Interviewer: What surface does the binder cover on this target, a 4'-phosphopantetheinyl transferase domain-containing protein?

Designer: A largely helical face and its neighboring loops, where aromatic and aliphatic side chains lie among many positive charges. Structures and binding outcomes here are all computed, not measured.

Interviewer: The target sequence is: MNSVFAHGVGVDILHLPRLLSLLSRRPVSKLTDRILTATELAEFQRLSSIKPPNHTHALSNPAIRFLAARWTAKEAAYKASANLIPTTKEQWMGWKNFEILKGSRGEPLLTIRDGGGEKIGNGQVSISHDGDYVIAIVMVQH

The starting design, an 83-residue minibinder, is: GPAVTFSDFILDLDDDDDDEEAEELLRMAFYHPDYSEFSSSDLEKLVKALEKYISTAKNPRMRAALESILPAARAVLERRRRQ

Structure prediction before any mutation:
């Protein structure tokens, strides 16, 4: 039985050029298929269909920044959840157990589901970009 | 700090390895250091994955990080086999 104060906090930071280096070595679809839920993937694909201005750098590409933000936030969410979730295989957390969608005010909100799709938690997400860095802080609550 | 994380591991992979179970086990190992809580079946899979990733790692810092995990996981399995 978990404590009444079963809250967790996690932080993660991502240097975008490392993500771009990875994407130069493998198809973006392999990464997005692993990391993004169906709803998140639809938003990524929508962003990818928008032709950027001619002088837009890859590091400013909205689809790439969306993927980076979701990667960073989900890693932070995993860290925030690590103390709350047993290490058994039936209860472990993969990338798609975390879903980050926009709330009614456009804010990122985290939902956590088990392998059967049952909601088992939620969280608040804050994402910041500065130059080539993305940082995410996640607070998870059961 | 310069500490190696699970995200560093994924970002540094060179080959097209699509073993989600091994990835999840390694993620658990990076963040849950008490390997006695893993099942023996999961530890055997983790050890096999670590041996593979160590043998193919090109980044010395990543190889060292993986090599720091492997003995602890093996120690639990060895202890269980003696019981």
């Amino acid at each position: 039985m978990n404590s009444v104060f079963a809250h967790g906090v996690g932080v993660d930071i991502l240097h975008l050029p490392r993500l771009l280096s990875l994407l130069s070595r493998r198809p973006v679809s392999k990464l997005t298929d692993r990391i993004l839920t169906a709803t998140e993937l639809a938003e990524f694909q929508r962003l990818s269909s928008i032709k950027p201005p001619n002088h837009t750098h890859a590091l400013s590409n909205p689809a790439i920044r969306f993927l980076a933000a979701r990667w960073t936030a989900k890693e932070a969410a995993y860290k925030a959840s690590a103390n709350l979730i047993p290490t058994t295989k039936e209860q472990w957390m993969g990338w798609k157990n975390f879903e980050i969608l926009k709330g009614s005010r456009g804010e990122p909100l985290l939902t956590i589901r088990d392998g059967g799709g049952e909601k088992i938690g939620n969280g608040q997400v804050s994402i910041s970009h500065d130059g080539d860095y993305v940082i995410a802080i996640v607070m998870v609550q059961h | 700090g310069p500490a190696v994380t699970f995200s560093d591991f994924i970002l540094d992979l060179d080959d097209d390895d699509d073993d989600e179970e091994a990835e999840e086990l390694l993620r658990m190992a990076f963040y849950h250091p008490d390997y006695s809580e893993f099942s023996s079946s999961d530890l055997e899979k983790l050890v096999k994955a670590l041996e593979k990733y160590i043998s193919t790692a090109k980044n010395p810092r990543m190889r060292a990080a993986l090599e720091s995990i492997l003995p602890a996981a093996r120690a639990v399995l060895e202890r269980r086999r003696r019981q």

Should I expect the binder edits S7N and E23R to leave binding intact, or change it?

Designer: Change it, much for the worse, in the prediction. S7, in the binder's first helix, hydrogen-bonds to target W71, and E23, in the second, forms a salt bridge with target R34. The variant has no reliable placement. Arginine facing arginine may repel, though the edits aren't tested separately.

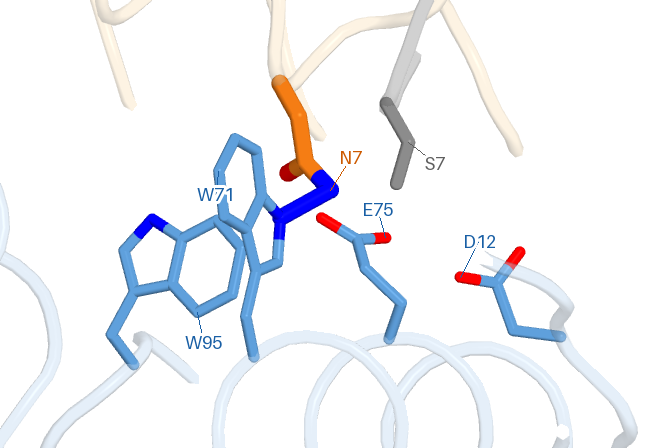
S7N near target D12, W71, E75 and W95, with the old side chain gray, the new orange and target residues blue. Only one of the repeated predictions is pictured each time, with dashes for its possible hydrogen bonds; only those that persist from model to model count as bonds in the text.

Interviewer: Describe the change in predicted affinity from L11F, R27H and H32N.

Designer: It rises, making this the running best. In the first helix, F11 keeps leucine's packing against target L14, R18, L19 and W71 and also reaches L22, perhaps filling that hydrophobic patch better. In the second, H27 trades a salt bridge to target E75 for a hydrogen bond, still lying against Y78 and W95. Loop residue N32 gives up histidine's contacts with target A82 and T87.

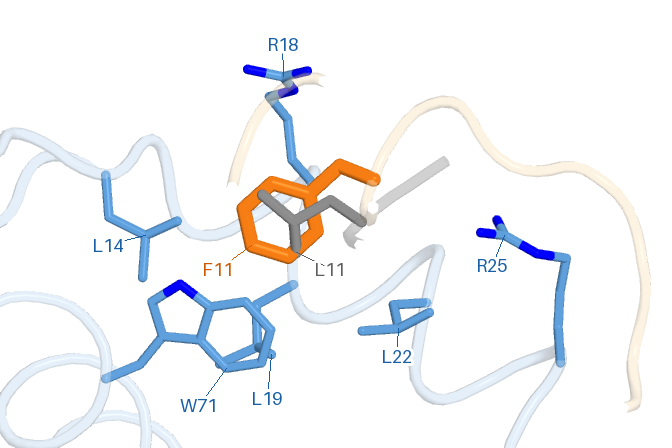
L11F among target L14, R18, L19, L22, R25 and W71.

Interviewer: Is the D14W, D16Y, D18Y variant an improvement or a regression over the running best?

Designer: A predicted regression. All three sit in the acidic loop between those helices. W14 finds target L22 and Y16 only grazes R26, while Y18 loses aspartate's salt bridges to target R26 and K30. This basic stretch probably prefers acids to rings.

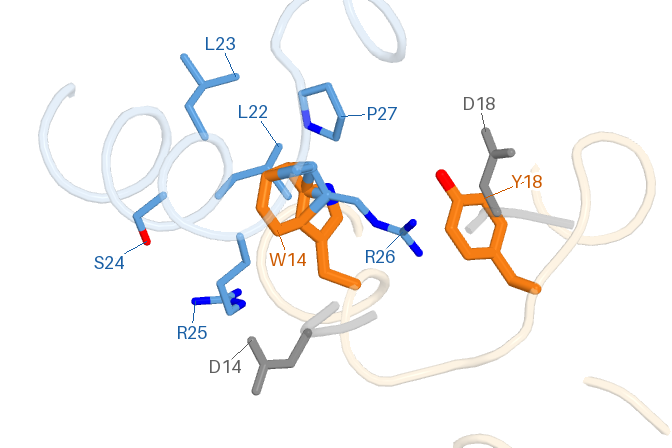
D14W and D18Y near target L22, R25 and R26, with the old binder overlaid on the new pose.

Interviewer: Do D8E, L13N and D18T make a stronger or weaker binder?

Designer: Weaker, as modelled. E8 keeps the first helix's salt bridge to target R18, and the loop's backbone hydrogen bond at position 13 moves from target R25 to R26. T18 cannot form salt bridges with target R26 and K30, a plausible cost.

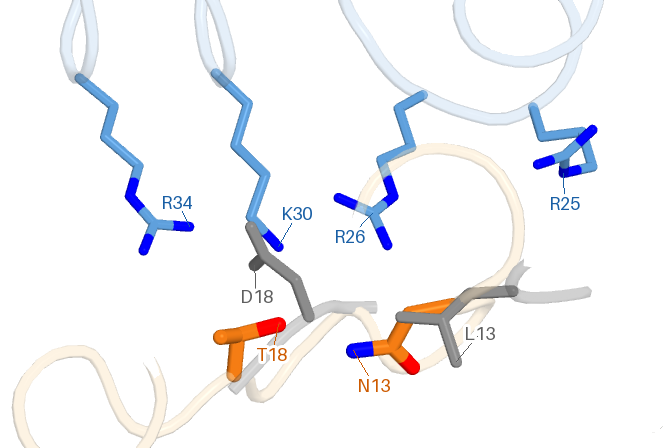
D18T and L13N near target R25, R26, K30 and R34.

Interviewer: Should I expect E24N and H27M to change binding?

Designer: Yes, for the worse, by prediction. Both are in the second helix. N24 loses glutamate's salt bridge to target R34 and its hold on W92. M27 still rests against target Y78 and W95 but drops the hydrogen bond to E75. Either loss could matter.

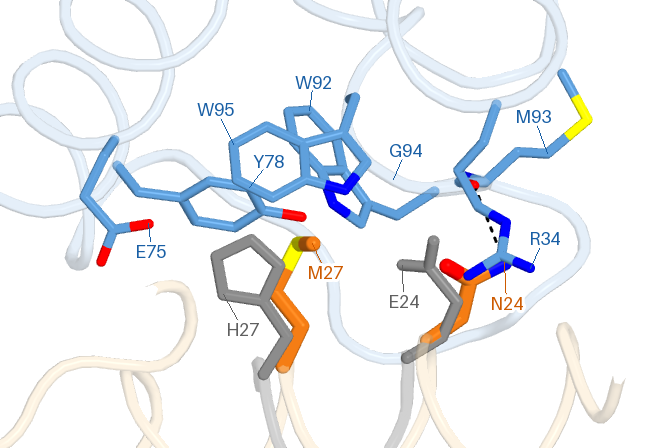
H27M and E24N near target R34, E75, Y78, W92 and W95.

Interviewer: What happens to predicted affinity with D12F, D18G and E37D?

Designer: It falls sharply, and the binder finds no dependable position. The edits remove the acids pairing binder D12 with target R18, and binder D18 with target R26 and K30. That seems likelier to matter than shortening E37, a later loop residue without a stable partner.

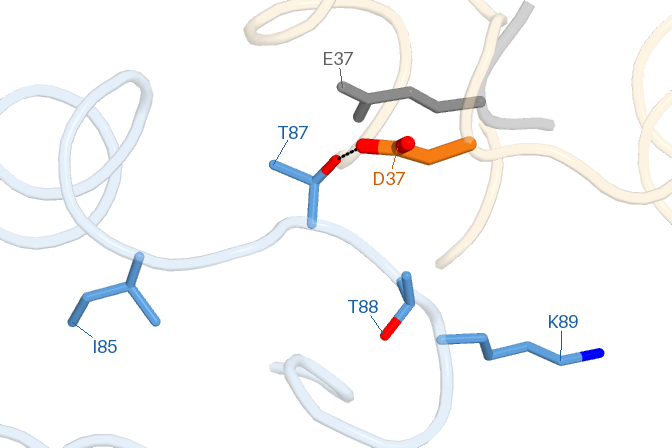
E37D near target I85, T87, T88 and K89.

Interviewer: Are F6N, F11A and D16S an improvement or a regression?

Designer: A large predicted regression, with no trustworthy pose. F6, in the first helix, and D16, in the loop, only brush the target beforehand. I suspect F11A most, since a methyl group cannot fill the ring's space between target L19, L22 and W71.

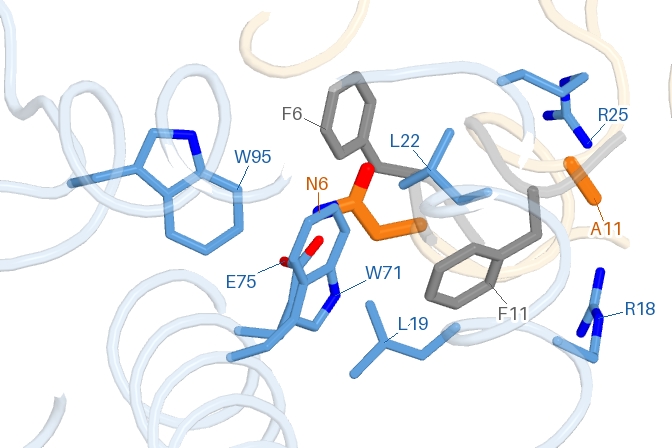
F11A and F6N near target L19, L22, W71 and W95, with the variant overlaid on the earlier pose.

Interviewer: Is the F11E, Y31D, N32M variant stronger or weaker?

Designer: Far weaker in the prediction, and its placement is uncertain. F11E puts a charge in the hydrophobic patch, and Y31D removes the second helix's ring from target Y78 and K79. Both plausibly hurt, whereas N32 has no lasting contact to lose.

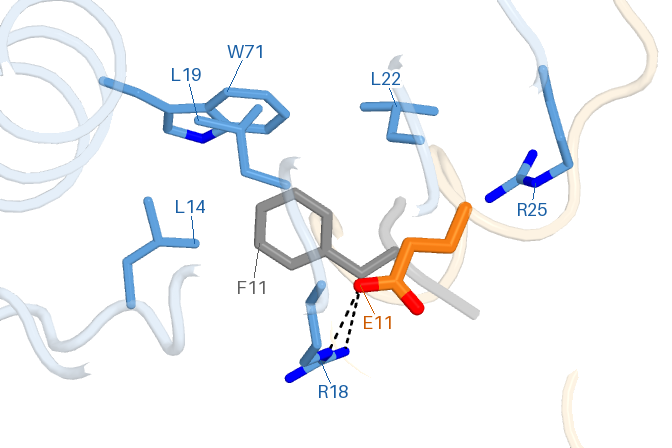
F11E among target L14, R18, L19, L22, R25 and W71.

Interviewer: Would D8G and D15E leave binding intact?

Designer: No, predicted binding is much worse, without a credible pose. Glycine removes D8's salt bridge to target R18 and may loosen the first helix. D15E looks milder, keeping the charge of a loop residue that just skims target R25.

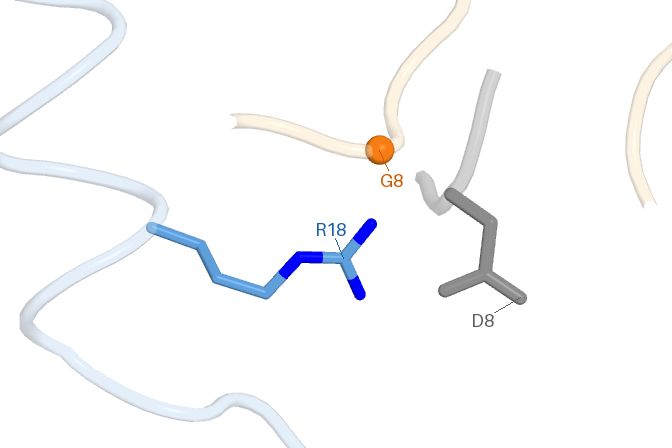
D8G near target R18, with the variant overlaid on the earlier pose.

Interviewer: How does predicted affinity respond to E37K and D42S?

Designer: It rises, and both edits are carried forward. Loop residue K37 now lies against target T87 and makes a backbone hydrogen bond to it. Position 42, in the third helix, has no steady contact either way. Losing negative charge might help the loop settle, but neither edit is isolated.

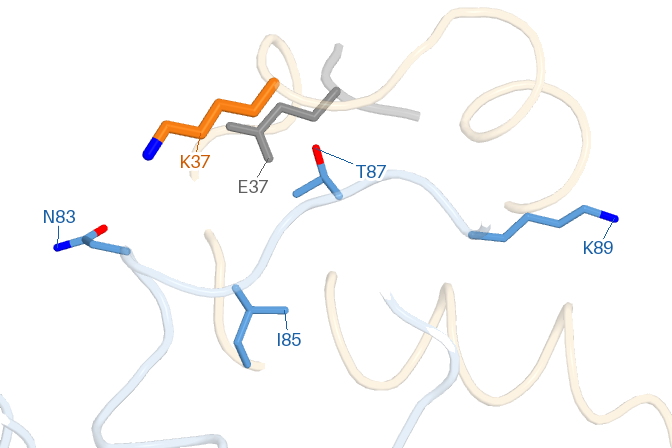
E37K near target N83, I85, T87 and K89.

Interviewer: Do E24N and M28L improve on the running best, or regress?

Designer: They improve on it in the prediction, and both stay. N24 exchanges glutamate's contacts with target Y78, W92 and G94 for a hydrogen bond to the M93 backbone. One helical turn along, branched L28 reaches target I85 and T87 as well as W92, which suggests a snugger fit. E24N also appears in a losing trial, so its effect may depend on its company.

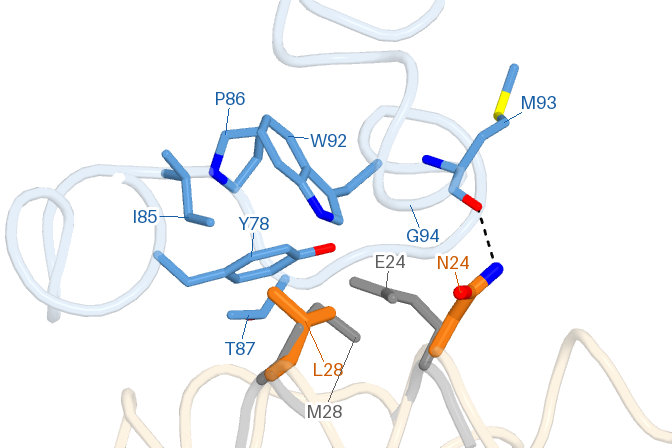
E24N and M28L near target Y78, I85, T87, W92 and M93.

Interviewer: Stronger or weaker with E23V and Y31R?

Designer: Much weaker, as computed. V23 touches target R34 but cannot pair with its charge. R31 replaces tyrosine's hydrogen bond to target E75 with a salt bridge and keeps Y78, but loses K79. The binder shifts and its first helix loses backbone bonds to E75, so the new bridge appears poor compensation.

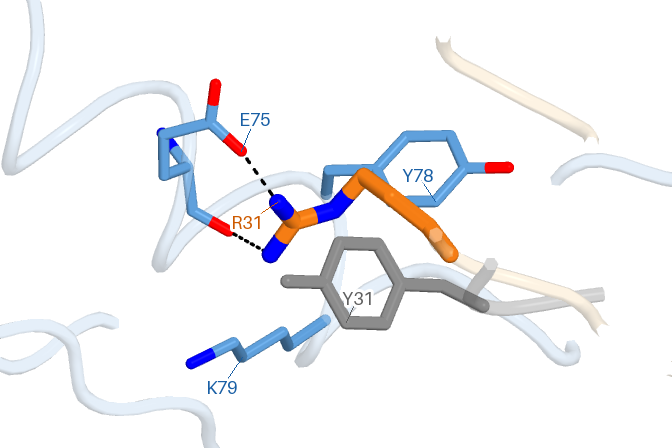
Y31R near target E75, Y78 and K79.

Interviewer: Should I expect E21F and K37Y to alter binding?

Designer: Yes, the prediction is far worse. In the second helix, F21 swaps a salt bridge to target K89 for packing on T87, T88 and K89. Y37 loses the backbone bond to target T87 but bonds to the A82 backbone. Hydrogen bonds elsewhere disappear, so the rings may disturb the fit.

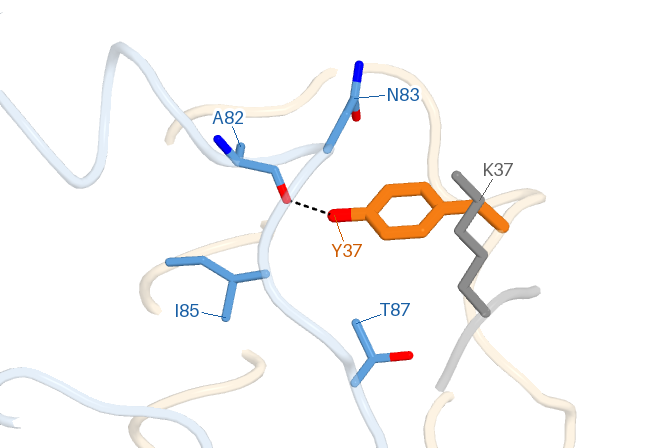
K37Y near target A82, N83, I85 and T87.

Interviewer: Describe the change in predicted affinity from S7E and F11W.

Designer: It drops steeply. W11 keeps all of phenylalanine's partners. E7 loses serine's hydrogen bond to target W71 and brings negative charge near target D12 and E75. Repulsion is the likelier cause, though tryptophan's bulk could contribute.

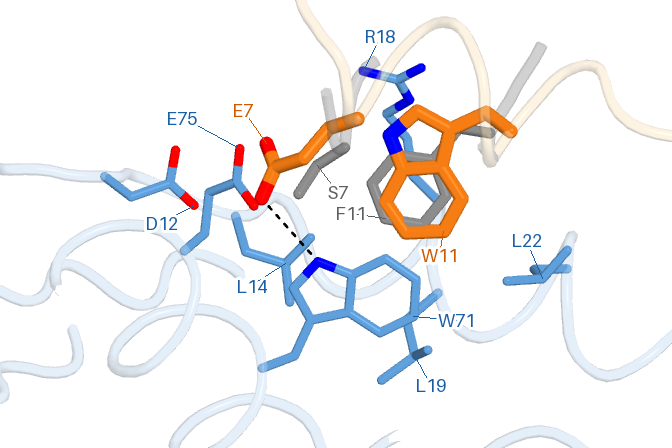
F11W and S7E near target D12, L19, L22, W71 and E75.

Interviewer: Is the D8E, E20D, F38D variant an improvement or a regression?

Designer: A major predicted regression. E8 now loses the salt bridge to target R18, while D20, in the second helix, keeps its bridge to R34. Loop residue D38 trades packing on target T87 for pairing with K89. Binder L28 and N32 also leave T87, so lost packing may contribute.

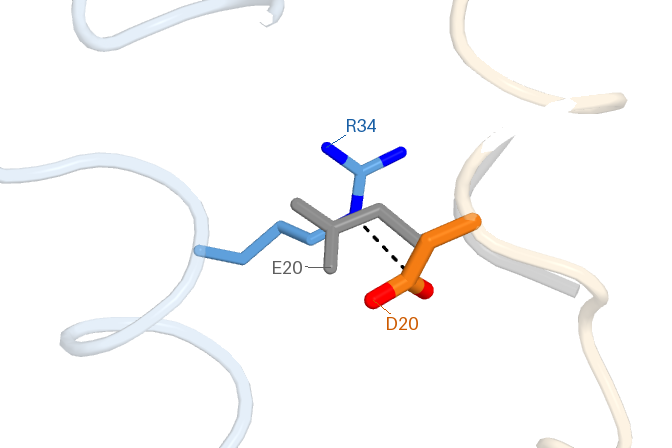
E20D beside target R34.

Interviewer: Do T5Y, E23W and F38K give a stronger or weaker binder?

Designer: A far weaker one, by prediction. Y5, just before the first helix, loses threonine's faint contacts. W23 lies against target R34 and W95 without the salt bridge, and K38 hydrogen-bonds to target T87 and the Q91 backbone. The pose moves, and binder F6 and S7 lose their backbone bonds to target E75, which may outweigh the gains.

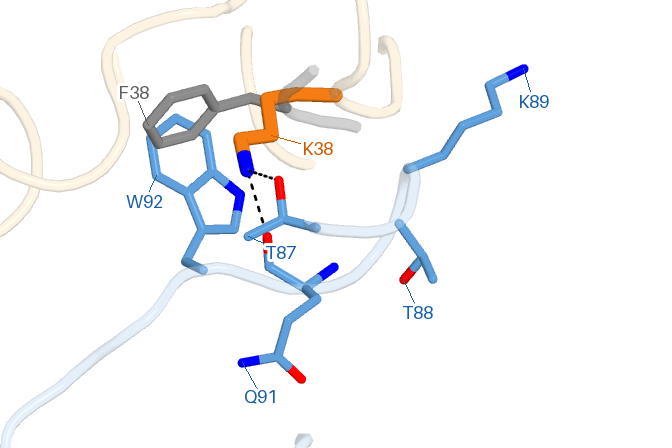
F38K near target T87, K89, Q91 and W92, with the old binder overlaid on the new pose.

Interviewer: Which design is best overall?

Designer: The one carrying L11F, E24N, R27H, M28L, H32N, E37K and D42S. It is predicted to bind far better than the start, with a confidently modelled interface. Its sequence is: GPAVTFSDFIFDLDDDDDDEEAENLLHLAFYNPDYSKFSSSSLEKLVKALEKYISTAKNPRMRAALESILPAARAVLERRRRQ

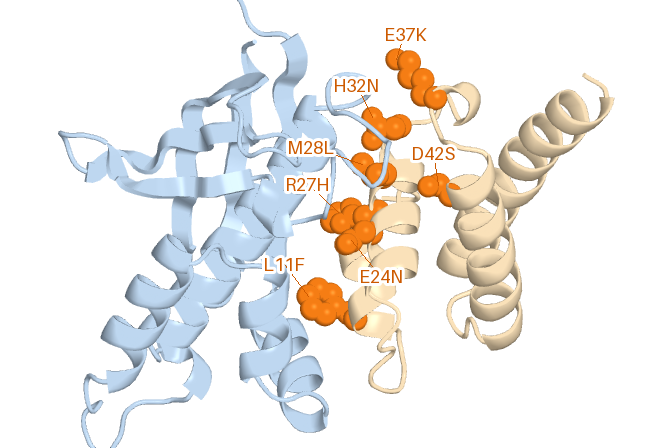
The final complex, with the target pale blue, the binder pale orange and side chains that differ from the start as orange spheres.

Interviewer: What does this target want from a binder?

Designer: The predictions favor hydrophobic anchors flanked by acids, though edits come in groups, so individual roles are inferred. The anchors are phenylalanine at binder position 11 against target L19, L22 and W71, leucine at 28 against I85, T87 and W92, tyrosine at 31 against Y78 and K79, and phenylalanine at 38 against T87. Small, polar S7 suits target W71, and H27 offers both packing and a hydrogen bond to E75.

Around them, the favored designs keep binder D8 and D12 for target R18, D16 and D18 for K30, E20 and E23 for R34, and E21 for K89. The predictions argue against stripping those acids, shrinking or charging position 11, putting an acid at position 7, and gaining new contacts at the cost of the first helix's hold on the target.